A surface crowded with lysine, arginine and acidic side chains is comfortable in water. To cover it, a binder must replace the hydrogen bonds that water supplied and accommodate charges of both signs. This is the problem posed by a patch of loops and strands on a bacterial DUF2188 domain-containing protein, approached here with an antibody Fv.

Target: MSKNIHITPREKGWAVKIEGNQKASKVLPTQQEAIEAGRQKAKDNHSELLIHSKDGKINRRDSFGNDNFPPRG

Starting design: VH: QVQLVQSGAEVKKPGASVKVSCKASGYTSTSRRIHWVRQAPGQGLEWMGYINLDDGKTKYNEKFRGKATMTSDTSASTAYMELSSLRSDDTAVYYCARSDDDSDAYAYWGQGTTVTVSS VL: DIVMTQSPSTLSASVGDRVTITCKASQDIITDLAWYQQKPGKAPKLLISDASNLQSGVPSRFSGSGSGTEFTLTISSLQPDDFATYFCQQTLGLPSTFGQGTKLEIK

Every structure and outcome here is computed, and none is measured. Numbering is sequential along each chain. Antibody residues are marked heavy or light, and unmarked residues are the target's. The incumbent is the best design so far.

## Variant 1

The mutations are heavy S29→F + heavy L53→P + heavy D54→A + light N53→S. Light N53 grazes K23, and the others have no lasting contact with the target.

Predicted binding is essentially unchanged, so the starting design remains the incumbent. Light S53 still grazes K23, while heavy CDR1 rearranges its contacts around E11 and K12 to no net benefit.

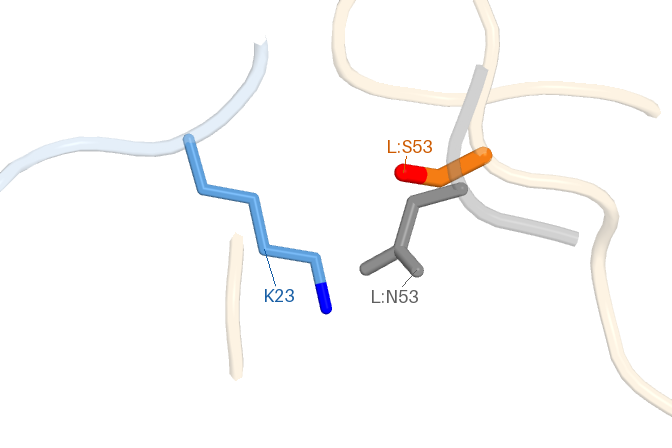
Light N53→S beside K23, with the old side chain gray, the new one orange and the target blue. Dashes in these pictures mark polar contacts in a single prediction; the text follows the consensus of the predictions, so the two can differ.

## Variant 2

Light L92→Y replaces a leucine resting against T8 and G56.

This is a far poorer predicted binder and is dropped. The complex cannot be modelled reliably, so crowding by the larger ring is only a guess.

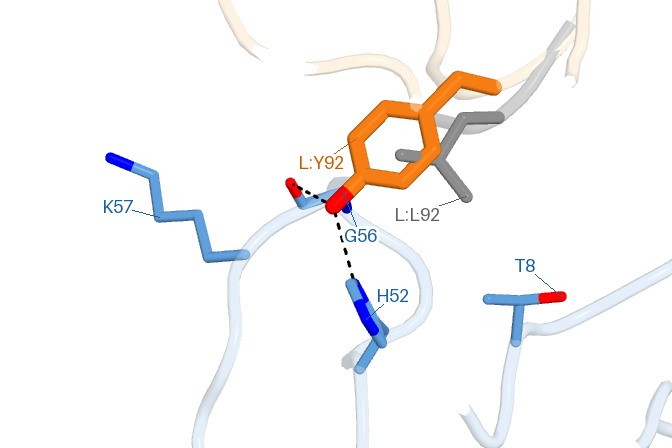
Light L92→Y with T8, H52, G56 and K57.

## Variant 3

Heavy S99→A + heavy D104→L + light S52→A replaces polar side chains with nonpolar ones. The serines hydrogen-bond to E11 and Q22, respectively. Heavy D104 lies against R10 and E11 and bonds to the E11 backbone.

The predicted effect is strongly negative, and the incumbent stays. No dependable binding geometry emerges. Lost hydrogen bonds are a plausible cause, but no single mutation can be blamed.

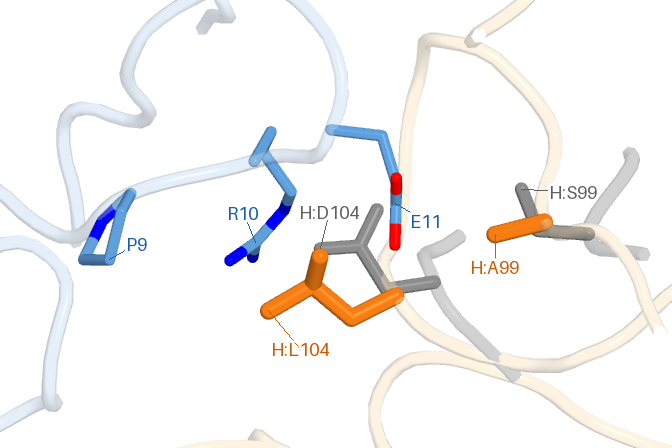
Heavy S99→A + heavy D104→L near P9, R10 and E11.

## Variant 4

Next comes heavy R32→N + heavy R33→F + light T31→W. Heavy R32 has no regular partner, heavy R33 leans on E11, and light T31 brushes N21 and Q22.

The set is predicted to stabilize the complex and becomes the incumbent. Heavy F33 covers E11 and K12, and light W31 spreads across K17, N21, Q22 and K23. Long polar side chains contain hydrocarbon segments on which rings can rest, which may explain the joint gain.

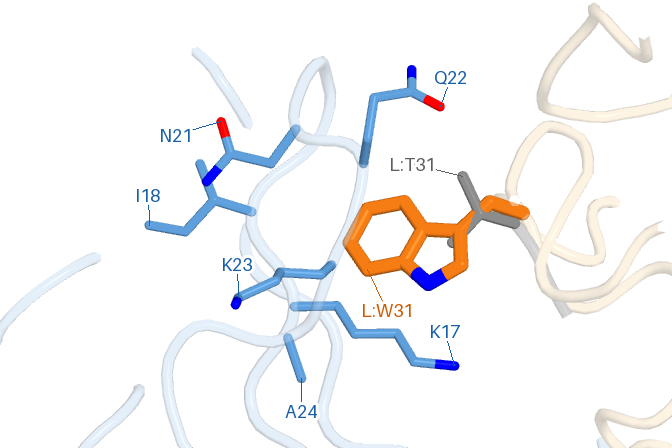
Light T31→W with K17, N21, Q22 and K23.

## Variant 5

Light W31→G removes the side chain spanning K17, N21, Q22 and K23.

The mutation is predicted to destabilize the complex severely, so tryptophan stays. There is no trustworthy model of the complex, but glycine presumably both sacrifices contact surface and loosens the loop.

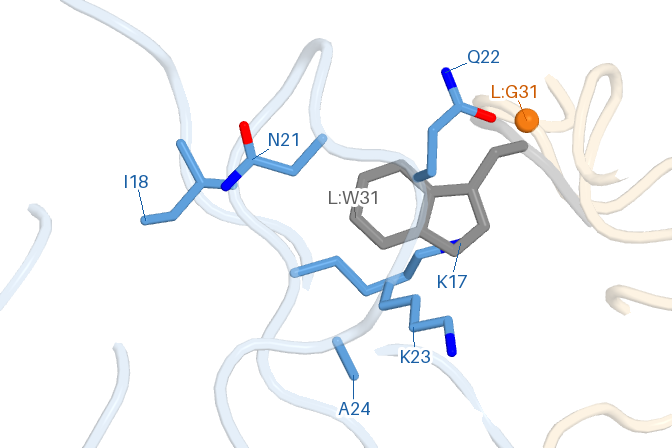
Light W31→G with K17, N21, Q22 and K23.

## Variant 6

Light I30→V trims a carbon from a side chain touching H6 and K17.

The result is a better predicted binder and the new incumbent. Valine keeps the same partners, while heavy D101 loses its salt bridge to K12. These contacts do not explain the gain.

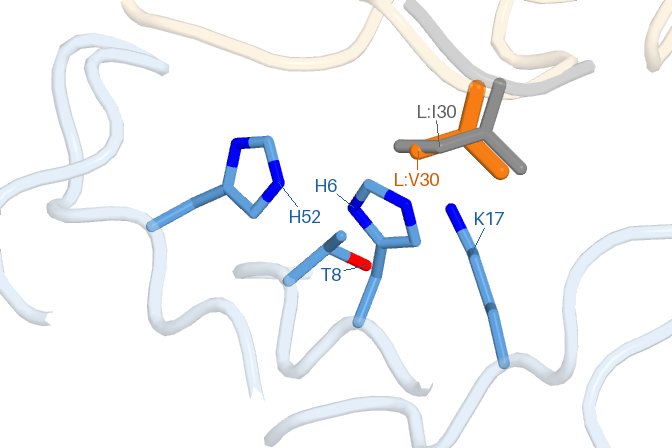
Light I30→V with H6, T8, K17 and H52.

## Variant 7

This variant combines heavy S29→F + heavy L53→P + heavy D102→N + light Q55→E. Heavy D102 skims R10, and the rest make no consistent contact.

The predicted effect is positive, and all four are carried forward. The new residues remain peripheral, but heavy F33 gains a backbone hydrogen bond to E11, and light W31 trades N21 and K23 for I18 and S25. The benefit may be indirect, through loop positioning.

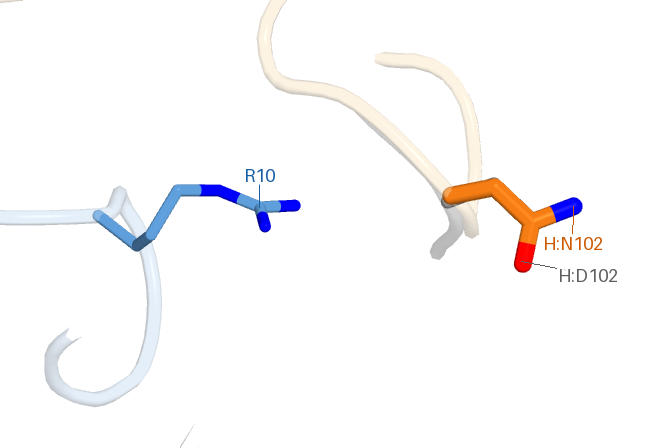
Heavy D102→N beside R10.

## Variant 8

Heavy D104→N removes a charge while preserving size. The aspartate now forms a salt bridge with R10 and bonds to the E11 backbone, though it sits near the negative E11 side chain.

This is a poorer predicted binder, so aspartate is retained. Asparagine only brushes P9, R10 and E11, and the heavy F33 backbone bond disappears. The aspartate's attractions apparently outweigh its repulsion from E11.

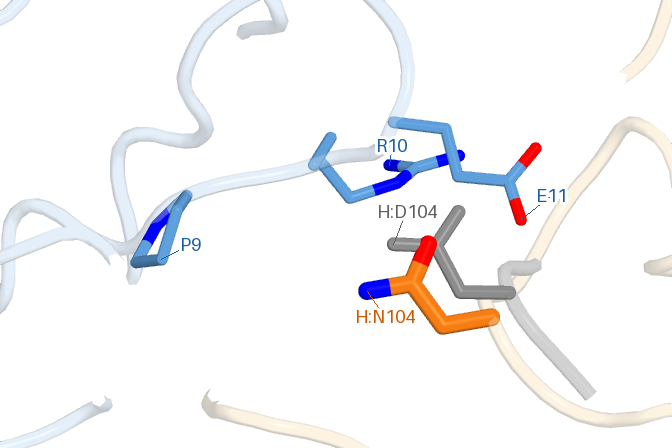
Heavy D104→N with P9, R10 and E11.

## Variant 9

Light W31→T restores the original residue where tryptophan covers K17, I18, Q22 and S25.

The reversion is predicted to destabilize the complex and is not kept. Threonine hydrogen-bonds to K17 but gives up the broad packing. This isolates a contribution from tryptophan and, together with the glycine result, suggests that surface coverage matters here.

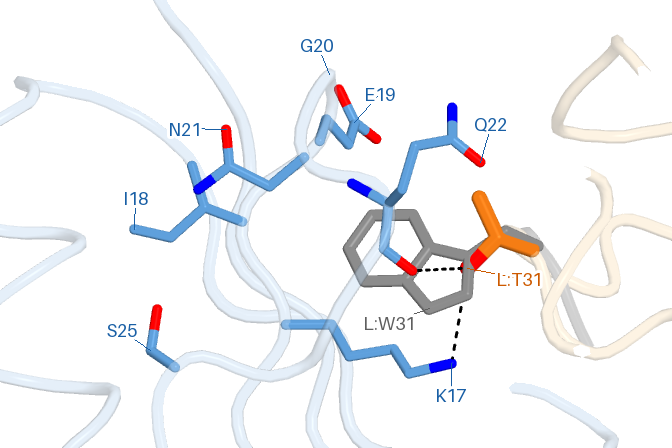
Light W31→T with K17, I18, Q22 and S25.

## Variant 10

The mutations are heavy N32→H + heavy F33→Y + heavy S99→R + light G93→Y. Heavy F33 and heavy S99 engage E11. Heavy N32 grazes E11 and K12, and light G93 skims K54 through G56.

Predicted binding is much poorer, leaving the incumbent in place. Heavy R99 forms a salt bridge with E11 and light Y93 hydrogen-bonds to H52, but heavy D104 loses its R10 bridge and E11 packing. The new contacts may displace more useful ones, though the mutations cannot be separated.

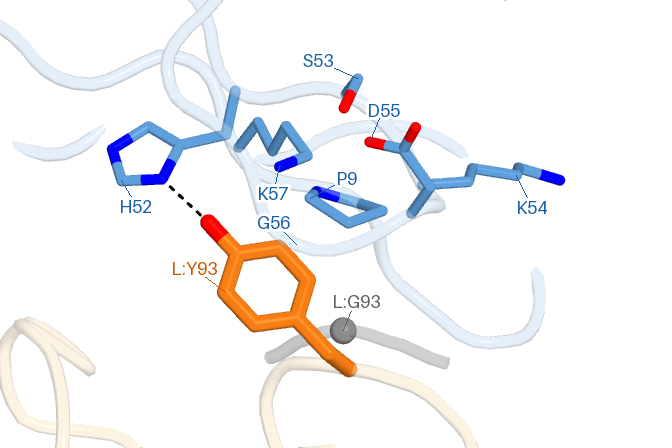
Light G93→Y with H52, K54, D55 and G56.

## Variant 11

In heavy S103→F + light D32→N + light S52→G, the outgoing aspartate pairs with K17, while the serines lightly touch R10 and Q22, respectively.

The combination is predicted to destabilize the complex greatly and is discarded. The antibody's placement becomes uncertain. Losing the K17 salt bridge could be responsible, as could the added bulk or flexibility.

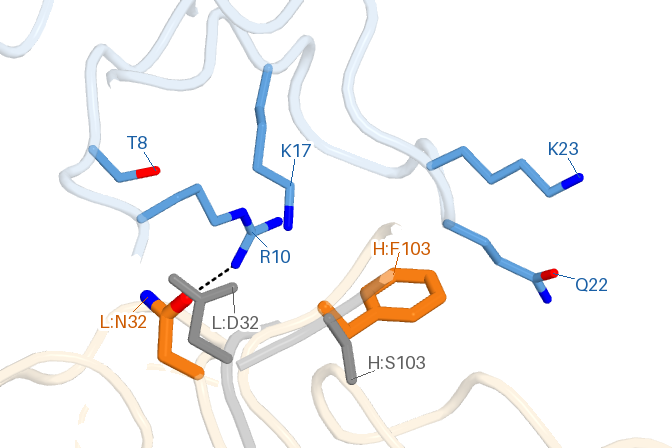
Heavy S103→F + light D32→N near R10, K17 and Q22.

## Variant 12

Light L92→Y returns on the current incumbent, where leucine still contacts T8 and G56.

Again the predicted effect is strongly negative, and leucine stays. Tyrosine hydrogen-bonds to H52 and the G56 backbone, but T8 packing is lost, as is the backbone bond between light L94 and K54. The ring probably shifts the loop at a cost its own bonds cannot repay.

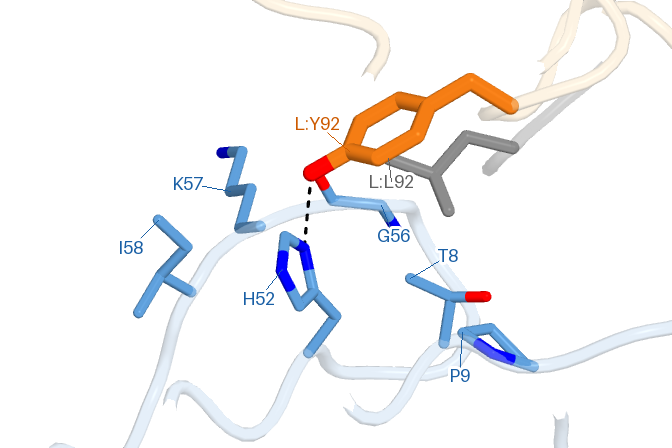
Light L92→Y with T8, H52 and G56.

## Variant 13

Here the set is heavy F33→H + heavy H35→Y + heavy D104→Y + light W31→K. The outgoing heavy residues all engage E11, with heavy D104 also bridging to R10. Light W31 covers K17, I18, Q22 and S25.

This far poorer predicted binder is set aside. No reliable arrangement is found, plausibly because both patches are disturbed at once.

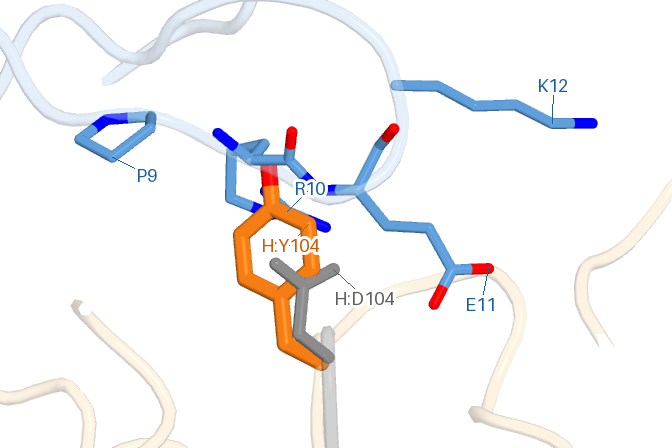
Heavy D104→Y near R10, E11 and K12, with the variant superimposed on the earlier design's pose.

## Variant 14

Heavy F33→L swaps a ring for an aliphatic group, at a residue that rests on E11 and bonds to it through its own backbone.

The predicted effect is neutral, and the incumbent keeps phenylalanine. Leucine maintains the packing without the hydrogen bond, suggesting that neither the ring nor that bond is essential.

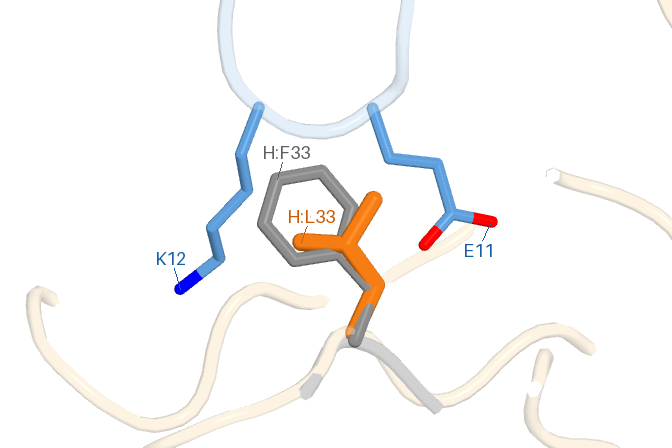
Heavy F33→L beside E11 and K12.

## Variant 15

This variant carries heavy S31→W + heavy S99→I + light D32→L + light L92→T. In order, the old residues supply a backbone bond to K12, a hydrogen bond to E11, the K17 salt bridge, and packing against T8 and G56.

A large predicted destabilization follows, and the incumbent stands. The model is too uncertain to show new contacts, but hydrophobic replacements may leave E11 and K17 short of polar partners.

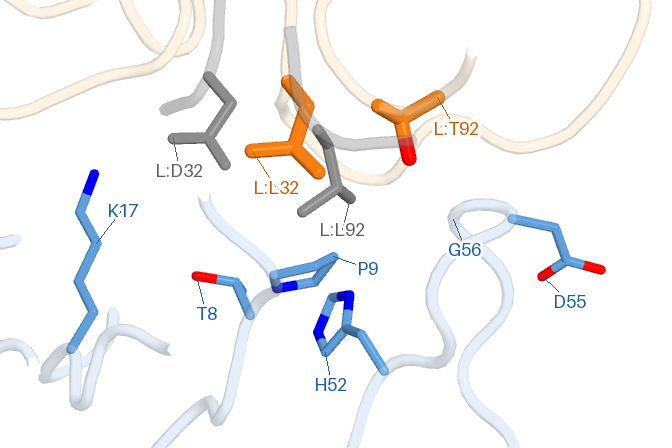
Light D32→L + light L92→T near T8, K17 and G56.

## Variant 16

Heavy S31→R + light D50→R + light L94→S changes residues whose backbones hydrogen-bond to K12, Q22 and K54, respectively.

Predicted binding is about the same, so the mutations are not adopted. Those bonds all survive, and light R50 adds packing and hydrogen bonding with Q22. These positions probably tolerate the changes because they work through the main chain.

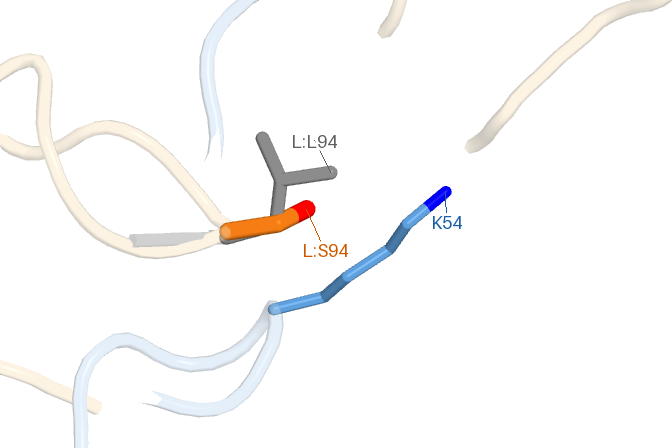
Light L94→S beside K54.

## What this target wants

The best design is variant 7, a far better predicted binder than the start. It carries heavy S29→F + R32→N + R33→F + L53→P + D102→N and light I30→V + T31→W + Q55→E.

Final design: VH: QVQLVQSGAEVKKPGASVKVSCKASGYTFTSNFIHWVRQAPGQGLEWMGYINPDDGKTKYNEKFRGKATMTSDTSASTAYMELSSLRSDDTAVYYCARSDDNSDAYAYWGQGTTVTVSS VL: DIVMTQSPSTLSASVGDRVTITCKASQDIVWDLAWYQQKPGKAPKLLISDASNLESGVPSRFSGSGSGTEFTLTISSLQPDDFATYFCQQTLGLPSTFGQGTKLEIK

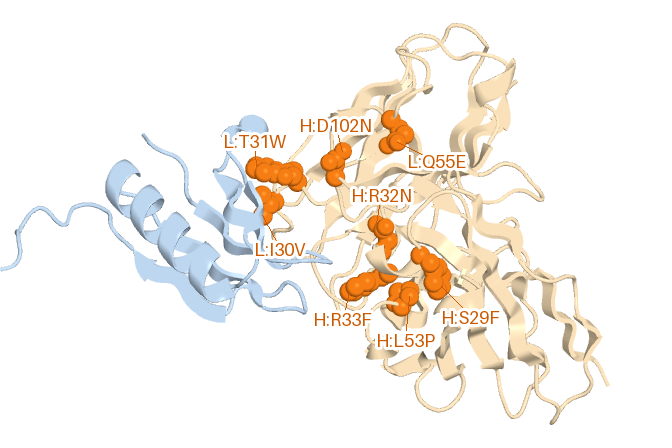
The final complex, with the target pale blue, the antibody pale orange and side chains that differ from the start as orange spheres.

The predictions most clearly favor a broad tryptophan at light 31 over K17 and Q22, valine over isoleucine at light 30, leucine at light 92 against T8 and G56, and a negative aspartate at heavy 104 beside R10.

They also appear to favor keeping light D32 paired with K17, and polar heavy H35 and heavy S99 around E11, although these change only in combinations. Heavy 33 accepts either phenylalanine or leucine, and the backbone contacts at heavy 31, light 50 and light 94 seem less demanding about side chains.

The predictions argue against shrinking light 31, placing tyrosine at light 92, or neutralizing heavy 104. On this surface, an added hydrogen bond or salt bridge need not improve predicted binding when established contacts are lost along the way.